# Substitutions in a minibinder against a Solibacillus LprI family protein

The binder covers a mostly helical surface of a lysozyme inhibitor LprI family protein from an unclassified Solibacillus, where nonpolar side chains lie among charged ones. It has 76 residues and meets this surface mainly through its first two helices. All structures and effects described here are computer predictions, untested in the laboratory.

Target sequence (possibly one domain of the protein): MKKYKEIHFGLLVLMGILLAGCNTQQDVANEPNDIKQSVYKDDHVPAEELPNNDLEQNLKGIYSEKLSKAKQQAEALQAEDDTTVGLREMESDRLNIWDELLNEIYGDLKEILSEDDMDVLRTEQRDWINERDSQALAASLEYEGGTMEPLVYIAVLANVTEQRCYELVENYIK

Starting binder: MLSKKEILKELAKRYAPHFKKLLKEHADGDKGVDEIDDGQLEILIMLAENGVLSEEQKRVLERYKAKKAKEKEKKK

In silico complex, binder last:
């Protein structure tokens, strides 16, 4: 049913900043990924849905809810104090929220995409990691030498990782 | 999709609530200027540069910048 090539390590995993905790050691990943498509209100069902995997149809609804929940969790975070260290820790927690979700989305896509589509995604993800790191670096260098430099670096990682979660759901989960 | 400028503006909006209370307390005279360290000052400057401080809050910030500069000159 699912086809995928072997993952090249180092490509699959979001960049791990040891202090930021962005490696793959956190995985509570056994998400149910078999959700039946929603029932329509009319009992009469023409439904010309494509004959697709039940998983693909149900995943859109599941991930829309997971995106919303991750957003709520990220918005509920608070810094422990009004310092750059406290803000950096809050942003590290925010990055972890989105990084865990991104890894979950990517893992599910490996199970449902065709081999060819997954090869495209692997290339895209590798390119995205490089672009993410470049954006974070460029933004942080405006604050080079100060305590804002590491804060902005992590904060940008969190922002672009959040955006990637939405992009993967929109572009690959139908 | 977000430019660097837009990302920094979003961060400023996210951090502003943590620091507006501090600016209000100093505008009311509740706290002295030496209760803001250099890192907090850097954040406040970033907030001002990204348009999330009112004109009153910017006036409080300028008082802090002036006092910090004066303290550094005395220590010279």
């Amino acid at each position: 049913m699912k086809k995928y090539k072997e993952i090249h390590f180092g490509l699959l995993v979001l960049m791990g900043i040891l202090l930021a905790g962005c490696n793959t050691q956190q995985d509570v990943a056994n998400e149910p990924n078999d959700i039946k498509q929603s029932v329509y209100k009319d009992d009469h069902v023409p439904a010309e849905e494509l004959p697709n995997n039940d998983l693909e149809q149900n995943l859109k609804g599941i991930y829309s809810e997971k995106l919303s929940k991750a957003k709520q969790q990220a918005e509920a975070l608070q810094a422990e104090d009004d310092t750059t260290v406290g803000l950096r820790e809050m942003e590290s927690d925010r990055l972890n929220i989105w990084d865990e979700l991104l890894n979950e989305i990517y893992g599910d896509l490996k199970e449902i995409l065709s081999e060819d589509d997954m090869d495209v995604l692997r290339t895209e993800q590798r390119d995205w990691i490089n672009e993410r790191d470049s954006q974070a670096l460029a933004a942080s260098l405006e604050y080079e030498g100060g305590t804002m430099e590491p804060l902005v670096y992590i904060a940008v990682l969190a922002n672009v990782t959040e955006q990637r979660c939405y992009e993967l759901v929109e572009n690959y989960i139908k | 999709m977000l430019s660097k400028k837009e990302i920094l503006k979003e961060l400023a909006k996210r951090y502003a609530p943590h620091f507006k209370k501090l600016l209000k307390e100093h505008a009311d005279g509740d706290k002295g200027v030496d209760e803001i360290d250099d890192g907090q000052l850097e954040i406040l400057i970033m907030l001002a540069e990204n348009g999330v401080l009112s004109e009153e809050q910017k006036r409080v910030l300028e008082r802090y910048k002036a006092k910090k500069a004066k303290e550094k000159e005395k220590k010279k």

Each candidate is made from and compared with the current lead, initially the starting binder.

## 1. Binder positions 7 and 14

The first candidate has tyrosine in place of Ile7, which rests on target Val156, and histidine in place of Arg14, which lies against target Met90 and Arg94. It is predicted to bind much more weakly and is set aside. The model cannot place it reliably, so no contacts explain the loss.

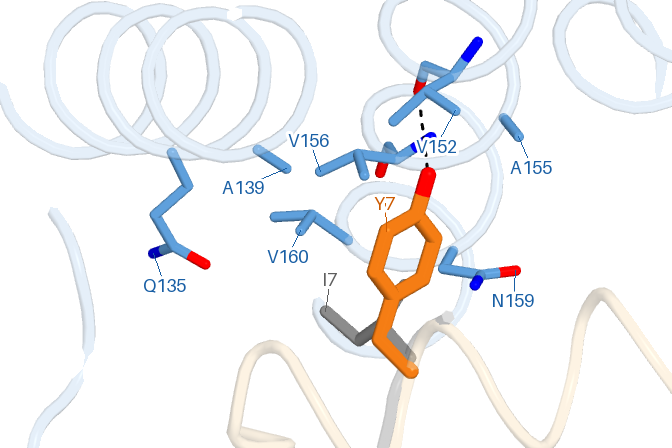
Tyrosine (orange) in place of binder Ile7 (gray), with target residues in blue, including Val152, Ala155 and Val156. Throughout, dashed lines are the polar contacts of just the one model drawn; the text counts only contacts that most of the models share.

## 2. Binder positions 2, 8, 18 and 42

This candidate has lysine in place of Leu2, histidine in place of Leu8, phenylalanine in place of His18 and lysine in place of Glu42. On the target, Leu2 grazes Gln135, Leu8 touches Tyr143 and Val152, His18 touches Ala79 and Leu87, and Glu42 hydrogen-bonds to Thr147 and the Met148 backbone.

It is predicted to bind more tightly and becomes the current lead. The binder repositions, with Lys2 making no lasting contact. His8 meets target Ala139 and Glu142 and hydrogen-bonds to Tyr143, while Phe18 covers target Asp82, Thr83 and Leu87. Binder Lys42 and Arg14 form salt bridges with target Glu142 and Glu91, respectively. Better charge pairing may contribute, though no substitution is isolated.

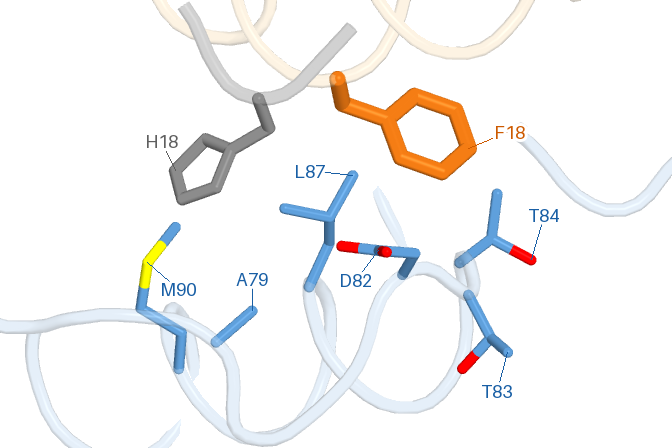
Phenylalanine in place of binder His18, with target Asp82, Thr83, Thr84 and Leu87.

## 3. Binder positions 7, 14, 19 and 43

The substitutions are methionine in place of Ile7, lysine in place of Arg14, methionine in place of Phe19 and leucine in place of Ile43. On the target, Ile7 now touches Gln135, Arg14 meets Glu91 and Arg94, Phe19 touches Met148, and Ile43 touches Tyr143 and Met148.

Predicted binding is much weaker, and the lead stands. Met7 reaches target Val156 and the other new side chains keep similar partners, including the salt bridge from position 14. However, binder Tyr15 loses close contact with target Leu87 and Glu91, and binder Leu11 with target Ala155. Even conservative changes may together disturb the seating of helix 1.

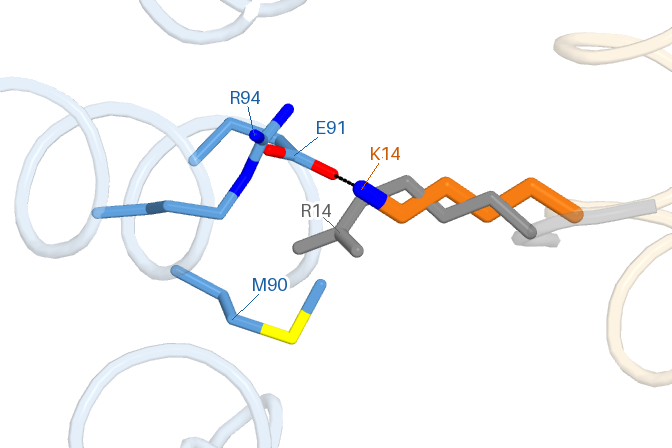
Lysine in place of binder Arg14, with target Met90, Glu91 and Arg94.

## 4. Binder positions 21 and 46

Here tyrosine stands in place of Lys21, which forms a salt bridge with target Asp82, and phenylalanine in place of Met46, which brushes target Tyr143. The candidate is predicted to bind much more weakly and is dropped. Tyr21 hydrogen-bonds to target Asp82 and Phe46 reaches target Tyr143 and Met148, but the binder moves and its His8 loses the hydrogen bond to Tyr143. The lost charge pair or the added bulk could be responsible.

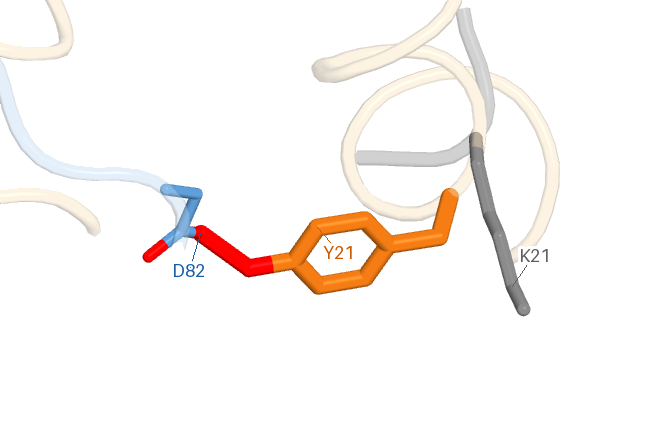
Tyrosine in place of binder Lys21 near target Asp82, with the old binder superimposed on the new pose.

## 5. Binder positions 18 and 19

This candidate carries isoleucine in place of Phe18, which spans target Asp82, Thr83 and Leu87, and serine in place of Phe19, which contacts target Met148. Weaker binding is predicted, so both rings stay. Ile18 retains only target Leu87, Ser19 has no persistent partner, and binder His8 loses its hydrogen bond. The smaller side chains probably cover too little of the surface.

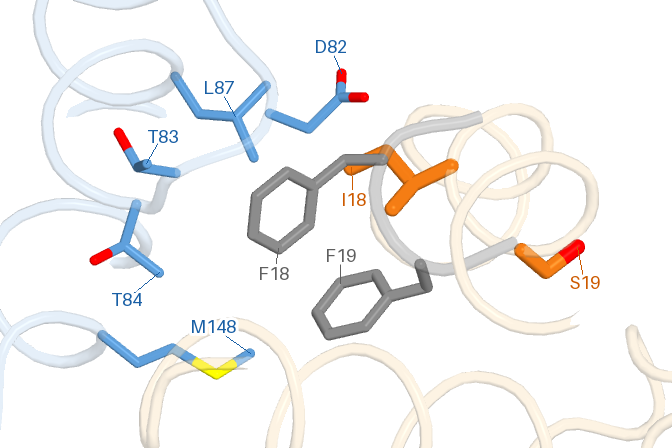
Isoleucine and serine in place of binder Phe18 and Phe19, with target Asp82, Thr83, Leu87 and Met148.

## 6. Binder positions 8 and 14

Tryptophan goes in place of His8, which sits against target Ala139, Glu142 and Tyr143, and asparagine in place of Arg14, the partner of target Glu91. The pair is predicted to bind much more weakly and is not kept. No dependable arrangement emerges, so crowding by tryptophan and loss of the salt bridge remain conjectures.

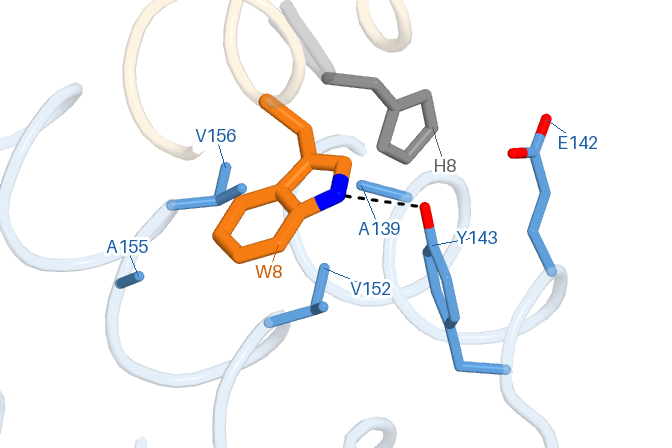
Tryptophan in place of binder His8, with target Ala139, Glu142 and Tyr143.

## 7. Binder positions 37 and 39

The candidate has glutamine in place of Asp37, a loop residue hydrogen-bonded to target Thr147, and asparagine in place of Gly39, which skims target Tyr143 and Met148. Binding is predicted to be much weaker, leaving the lead unchanged. Gln37 makes only glancing contacts. Asn39 hydrogen-bonds to the target Glu142 backbone and touches Tyr143, but binder Lys42 loses target Tyr143 and binder Ile43 loses target Met148. A side chain at position 39 may displace these neighbors, and the lost Thr147 bond may also matter.

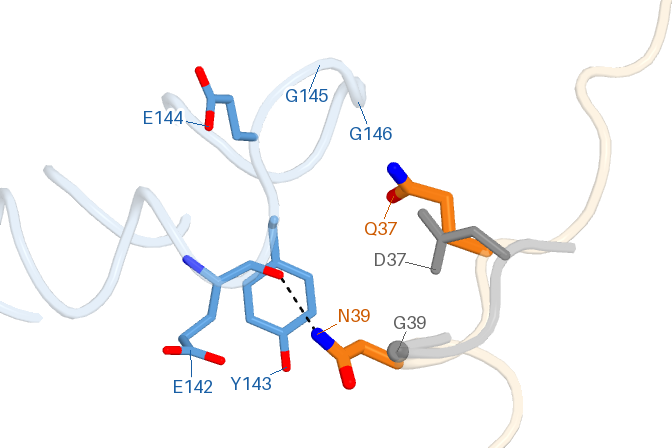
Glutamine and asparagine in place of binder Asp37 and Gly39, near target Glu142, Tyr143 and Gly146, with the old binder superimposed on the new pose.

## 8. Binder positions 14 and 19

Histidine in place of Arg14, which pairs with target Glu91, is combined with tyrosine in place of Phe19, which rests on target Met148. This candidate is predicted to bind much more weakly and is discarded. Its placement is too uncertain to yield contacts. A shorter, mostly neutral histidine might miss the glutamate, and tyrosine's hydroxyl might suit methionine poorly.

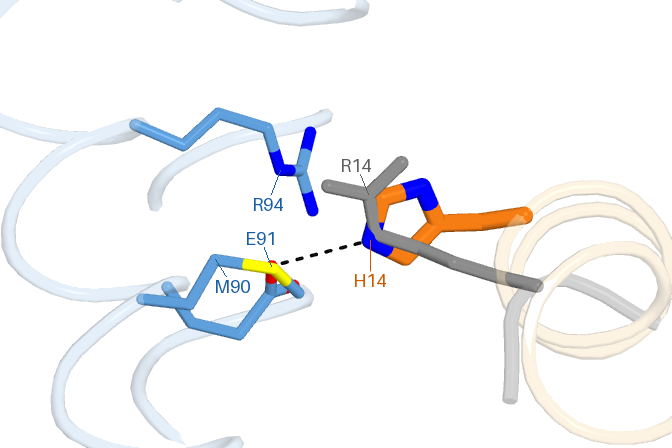
Histidine in place of binder Arg14, with target Met90, Glu91 and Arg94.

## 9. Binder positions 4 and 40

This candidate has leucine in place of Lys4, which forms a salt bridge with target Glu142, and methionine in place of Gln40, which touches target Met148. It is predicted to bind more tightly and takes over as the current lead. Leu4 settles on target Ala138 and Ala139, while Met40 contacts target Thr84 as well as Met148. Added nonpolar contact at one or both sites plausibly outweighs the lost salt bridge, especially as binder Lys42 already pairs with that glutamate.

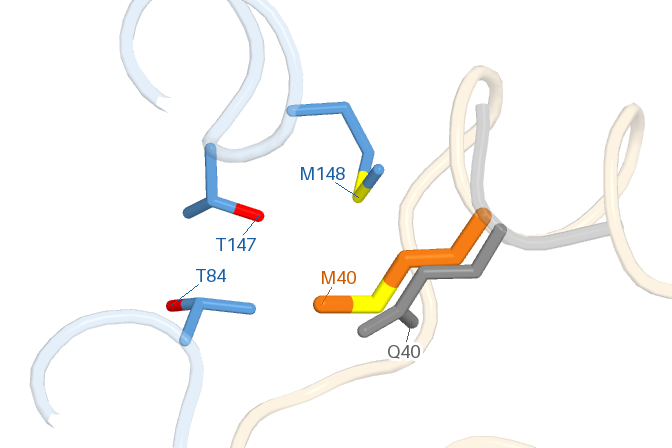
Methionine in place of binder Gln40, with target Thr84, Thr147 and Met148.

## 10. Binder positions 11, 14, 39 and 43

The substitutions are phenylalanine in place of Leu11, isoleucine in place of Arg14, arginine in place of Gly39 and serine in place of Ile43. On the target, Leu11 touches Val152, Arg14 pairs with Glu91, and Gly39 and Ile43 face Tyr143 and Met148, the glycine only lightly. Much weaker binding is predicted, and the lead holds. With no trustworthy complex to inspect, added bulk, lost charge and lost nonpolar contact cannot be told apart as causes.

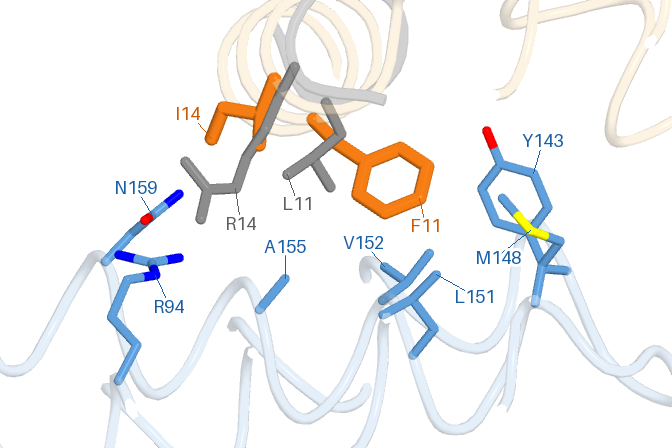
Phenylalanine and isoleucine in place of binder Leu11 and Arg14, with target Arg94, Leu151, Val152 and Ala155.

## 11. Binder positions 43 and 75

Valine stands in place of Ile43, which contacts target Tyr143 and Met148, and asparagine in place of Lys75, a helix 3 residue with no stable target partner. The candidate is predicted to bind more tightly and becomes the current lead. Val43 keeps only target Tyr143, and Asn75 stays out of contact. Binder Leu11 regains target Ala155, and binder His8 moves its hydrogen bond from target Tyr143 to the Ala139 backbone. The smaller valine may let helix 1 seat better, although its effect is not separated from that of Asn75.

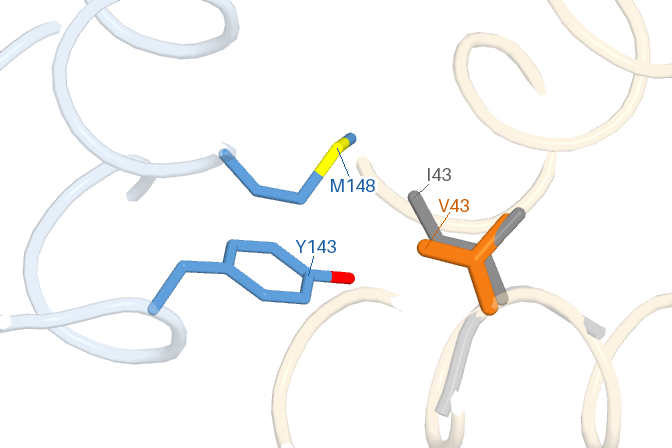
Valine in place of binder Ile43, with target Tyr143 and Met148.

## 12. Binder positions 21 and 40

This candidate has arginine in place of Lys21, which lies against and pairs with target Asp82, and tyrosine in place of Met40, which touches target Met148. It is predicted to bind more weakly and is passed over. Arg21 keeps the salt bridge, and Tyr40 adds a hydrogen bond to target Thr84. Yet binder Phe18 loses contact with that threonine, and binder Asp37 loses its bond to the target Thr147 backbone. The rigid ring may fit less easily than methionine.

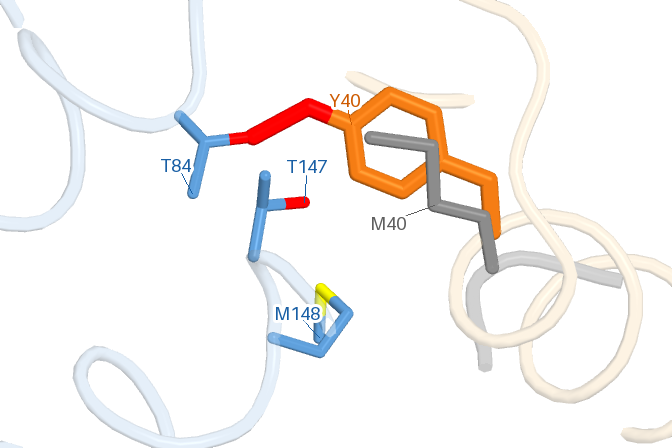
Tyrosine in place of binder Met40, with target Thr84, Thr147 and Met148.

## 13. Binder positions 22 and 73

The substitutions are valine in place of Leu22 and alanine in place of Glu73, two residues without consistent target contact. The candidate is predicted to bind about as tightly as the current lead, which is retained. Binder Ile7 picks up target Gln135, but neither new side chain engages the target, which probably explains the indifference.

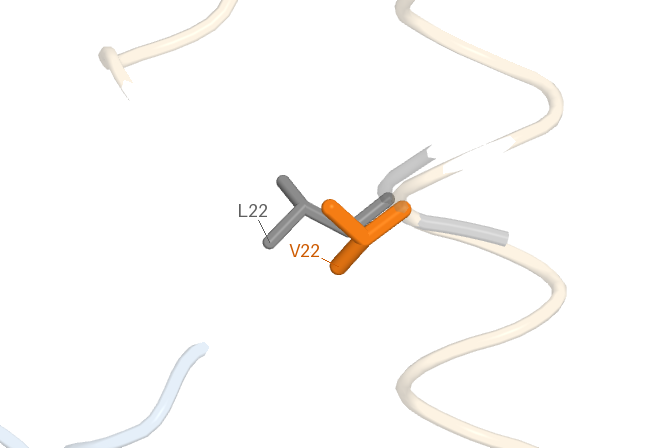
Valine in place of binder Leu22, with no target residue near enough to draw.

## 14. Binder positions 8 and 42

Phenylalanine goes in place of His8, which hydrogen-bonds to the target Ala139 backbone, and asparagine in place of Lys42, which bonds to target Glu142 and leans on Tyr143. Predicted binding is much weaker, and neither substitution is kept. Phe8 still touches target Ala139, Glu142 and Tyr143 but cannot make the hydrogen bond, and the short, neutral Asn42 hardly reaches the target. Losing these polar links is a likely cause.

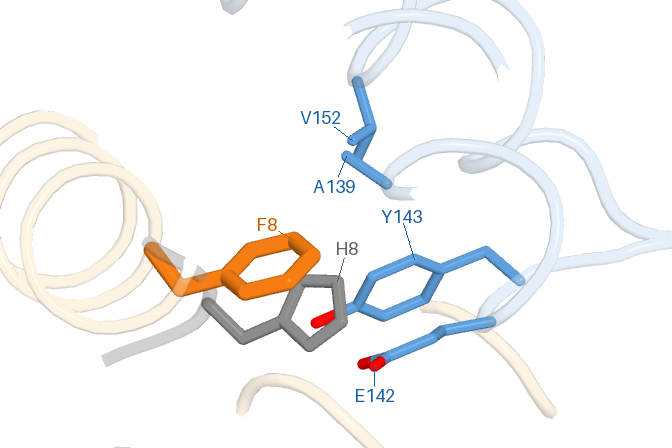
Phenylalanine in place of binder His8, with target Ala139, Glu142 and Tyr143.

## 15. Binder positions 11 and 21

The candidate has tyrosine in place of Leu11, which rests on target Val152 and Ala155, and alanine in place of Lys21, the partner of target Asp82. It is predicted to bind much more weakly, so the lead stands. Tyr11 keeps only target Val152, Ala21 forms no salt bridge, and binder Leu4 and His8 lose target Ala138 and Ala139, respectively. The larger ring may push helix 1 outward, compounding the lost charge pair.

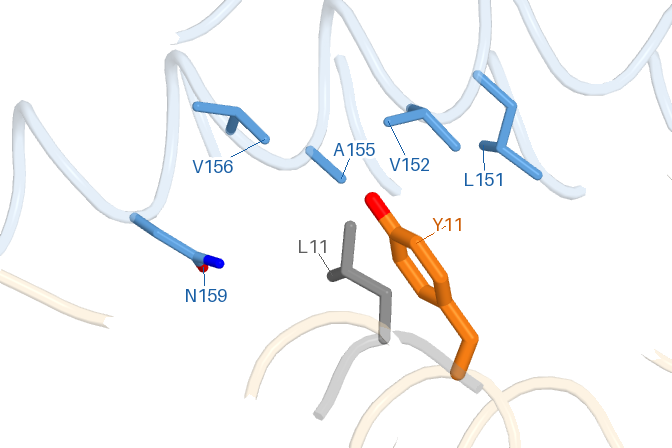
Tyrosine in place of binder Leu11, with target Leu151, Val152, Ala155 and Val156.

## The final design

Candidate 11 is the best overall, carrying the substitutions of candidates 2, 9 and 11. It is predicted to bind much more tightly than the starting binder, and its interface is modelled with confidence.

Final binder: MKSLKEIHKELAKRYAPFFKKLLKEHADGDKGVDEIDDGMLKVLIMLAENGVLSEEQKRVLERYKAKKAKEKEKNK

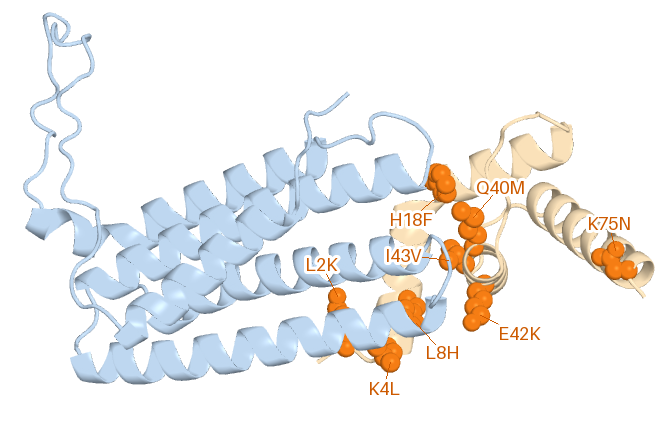
The final complex, with the target in pale blue, the binder in pale orange and side chains that differ from the start as orange spheres.

## What the predictions favor against this target

Because substitutions always came in groups, preferences at single positions are inferences. Along binder helix 1, the predictions favor leucines at 4 and 11, facing target Ala138 and Ala139, and Val152 and Ala155, respectively. Position 8 suits histidine, a compact ring that can donate a hydrogen bond. Binder Tyr15, never varied, covers target Leu87 and Leu151 and hydrogen-bonds to Glu91. Phenylalanines at 18 and 19 cover the target's Asp82 to Leu87 stretch and Met148.

Positive side chains are favored opposite three acidic target residues: binder Arg14 at Glu91, Lys21 at Asp82 and Lys42 at Glu142. Every candidate replacing one of these is predicted to bind more weakly, even when the charge is preserved. In and just before helix 2, the favored set is Asp37 bonded to target Thr147, glycine at 39, flexible methionine at 40 against target Met148, and small, nonpolar valine at 43 against target Tyr143.

The predictions argue against bulkier rings at binder positions 8, 11 and 40, side chains at 39, shrinking the phenylalanine pair, and giving up the three salt bridges. A new hydrogen bond appears to be worth little if it unseats neighboring contacts.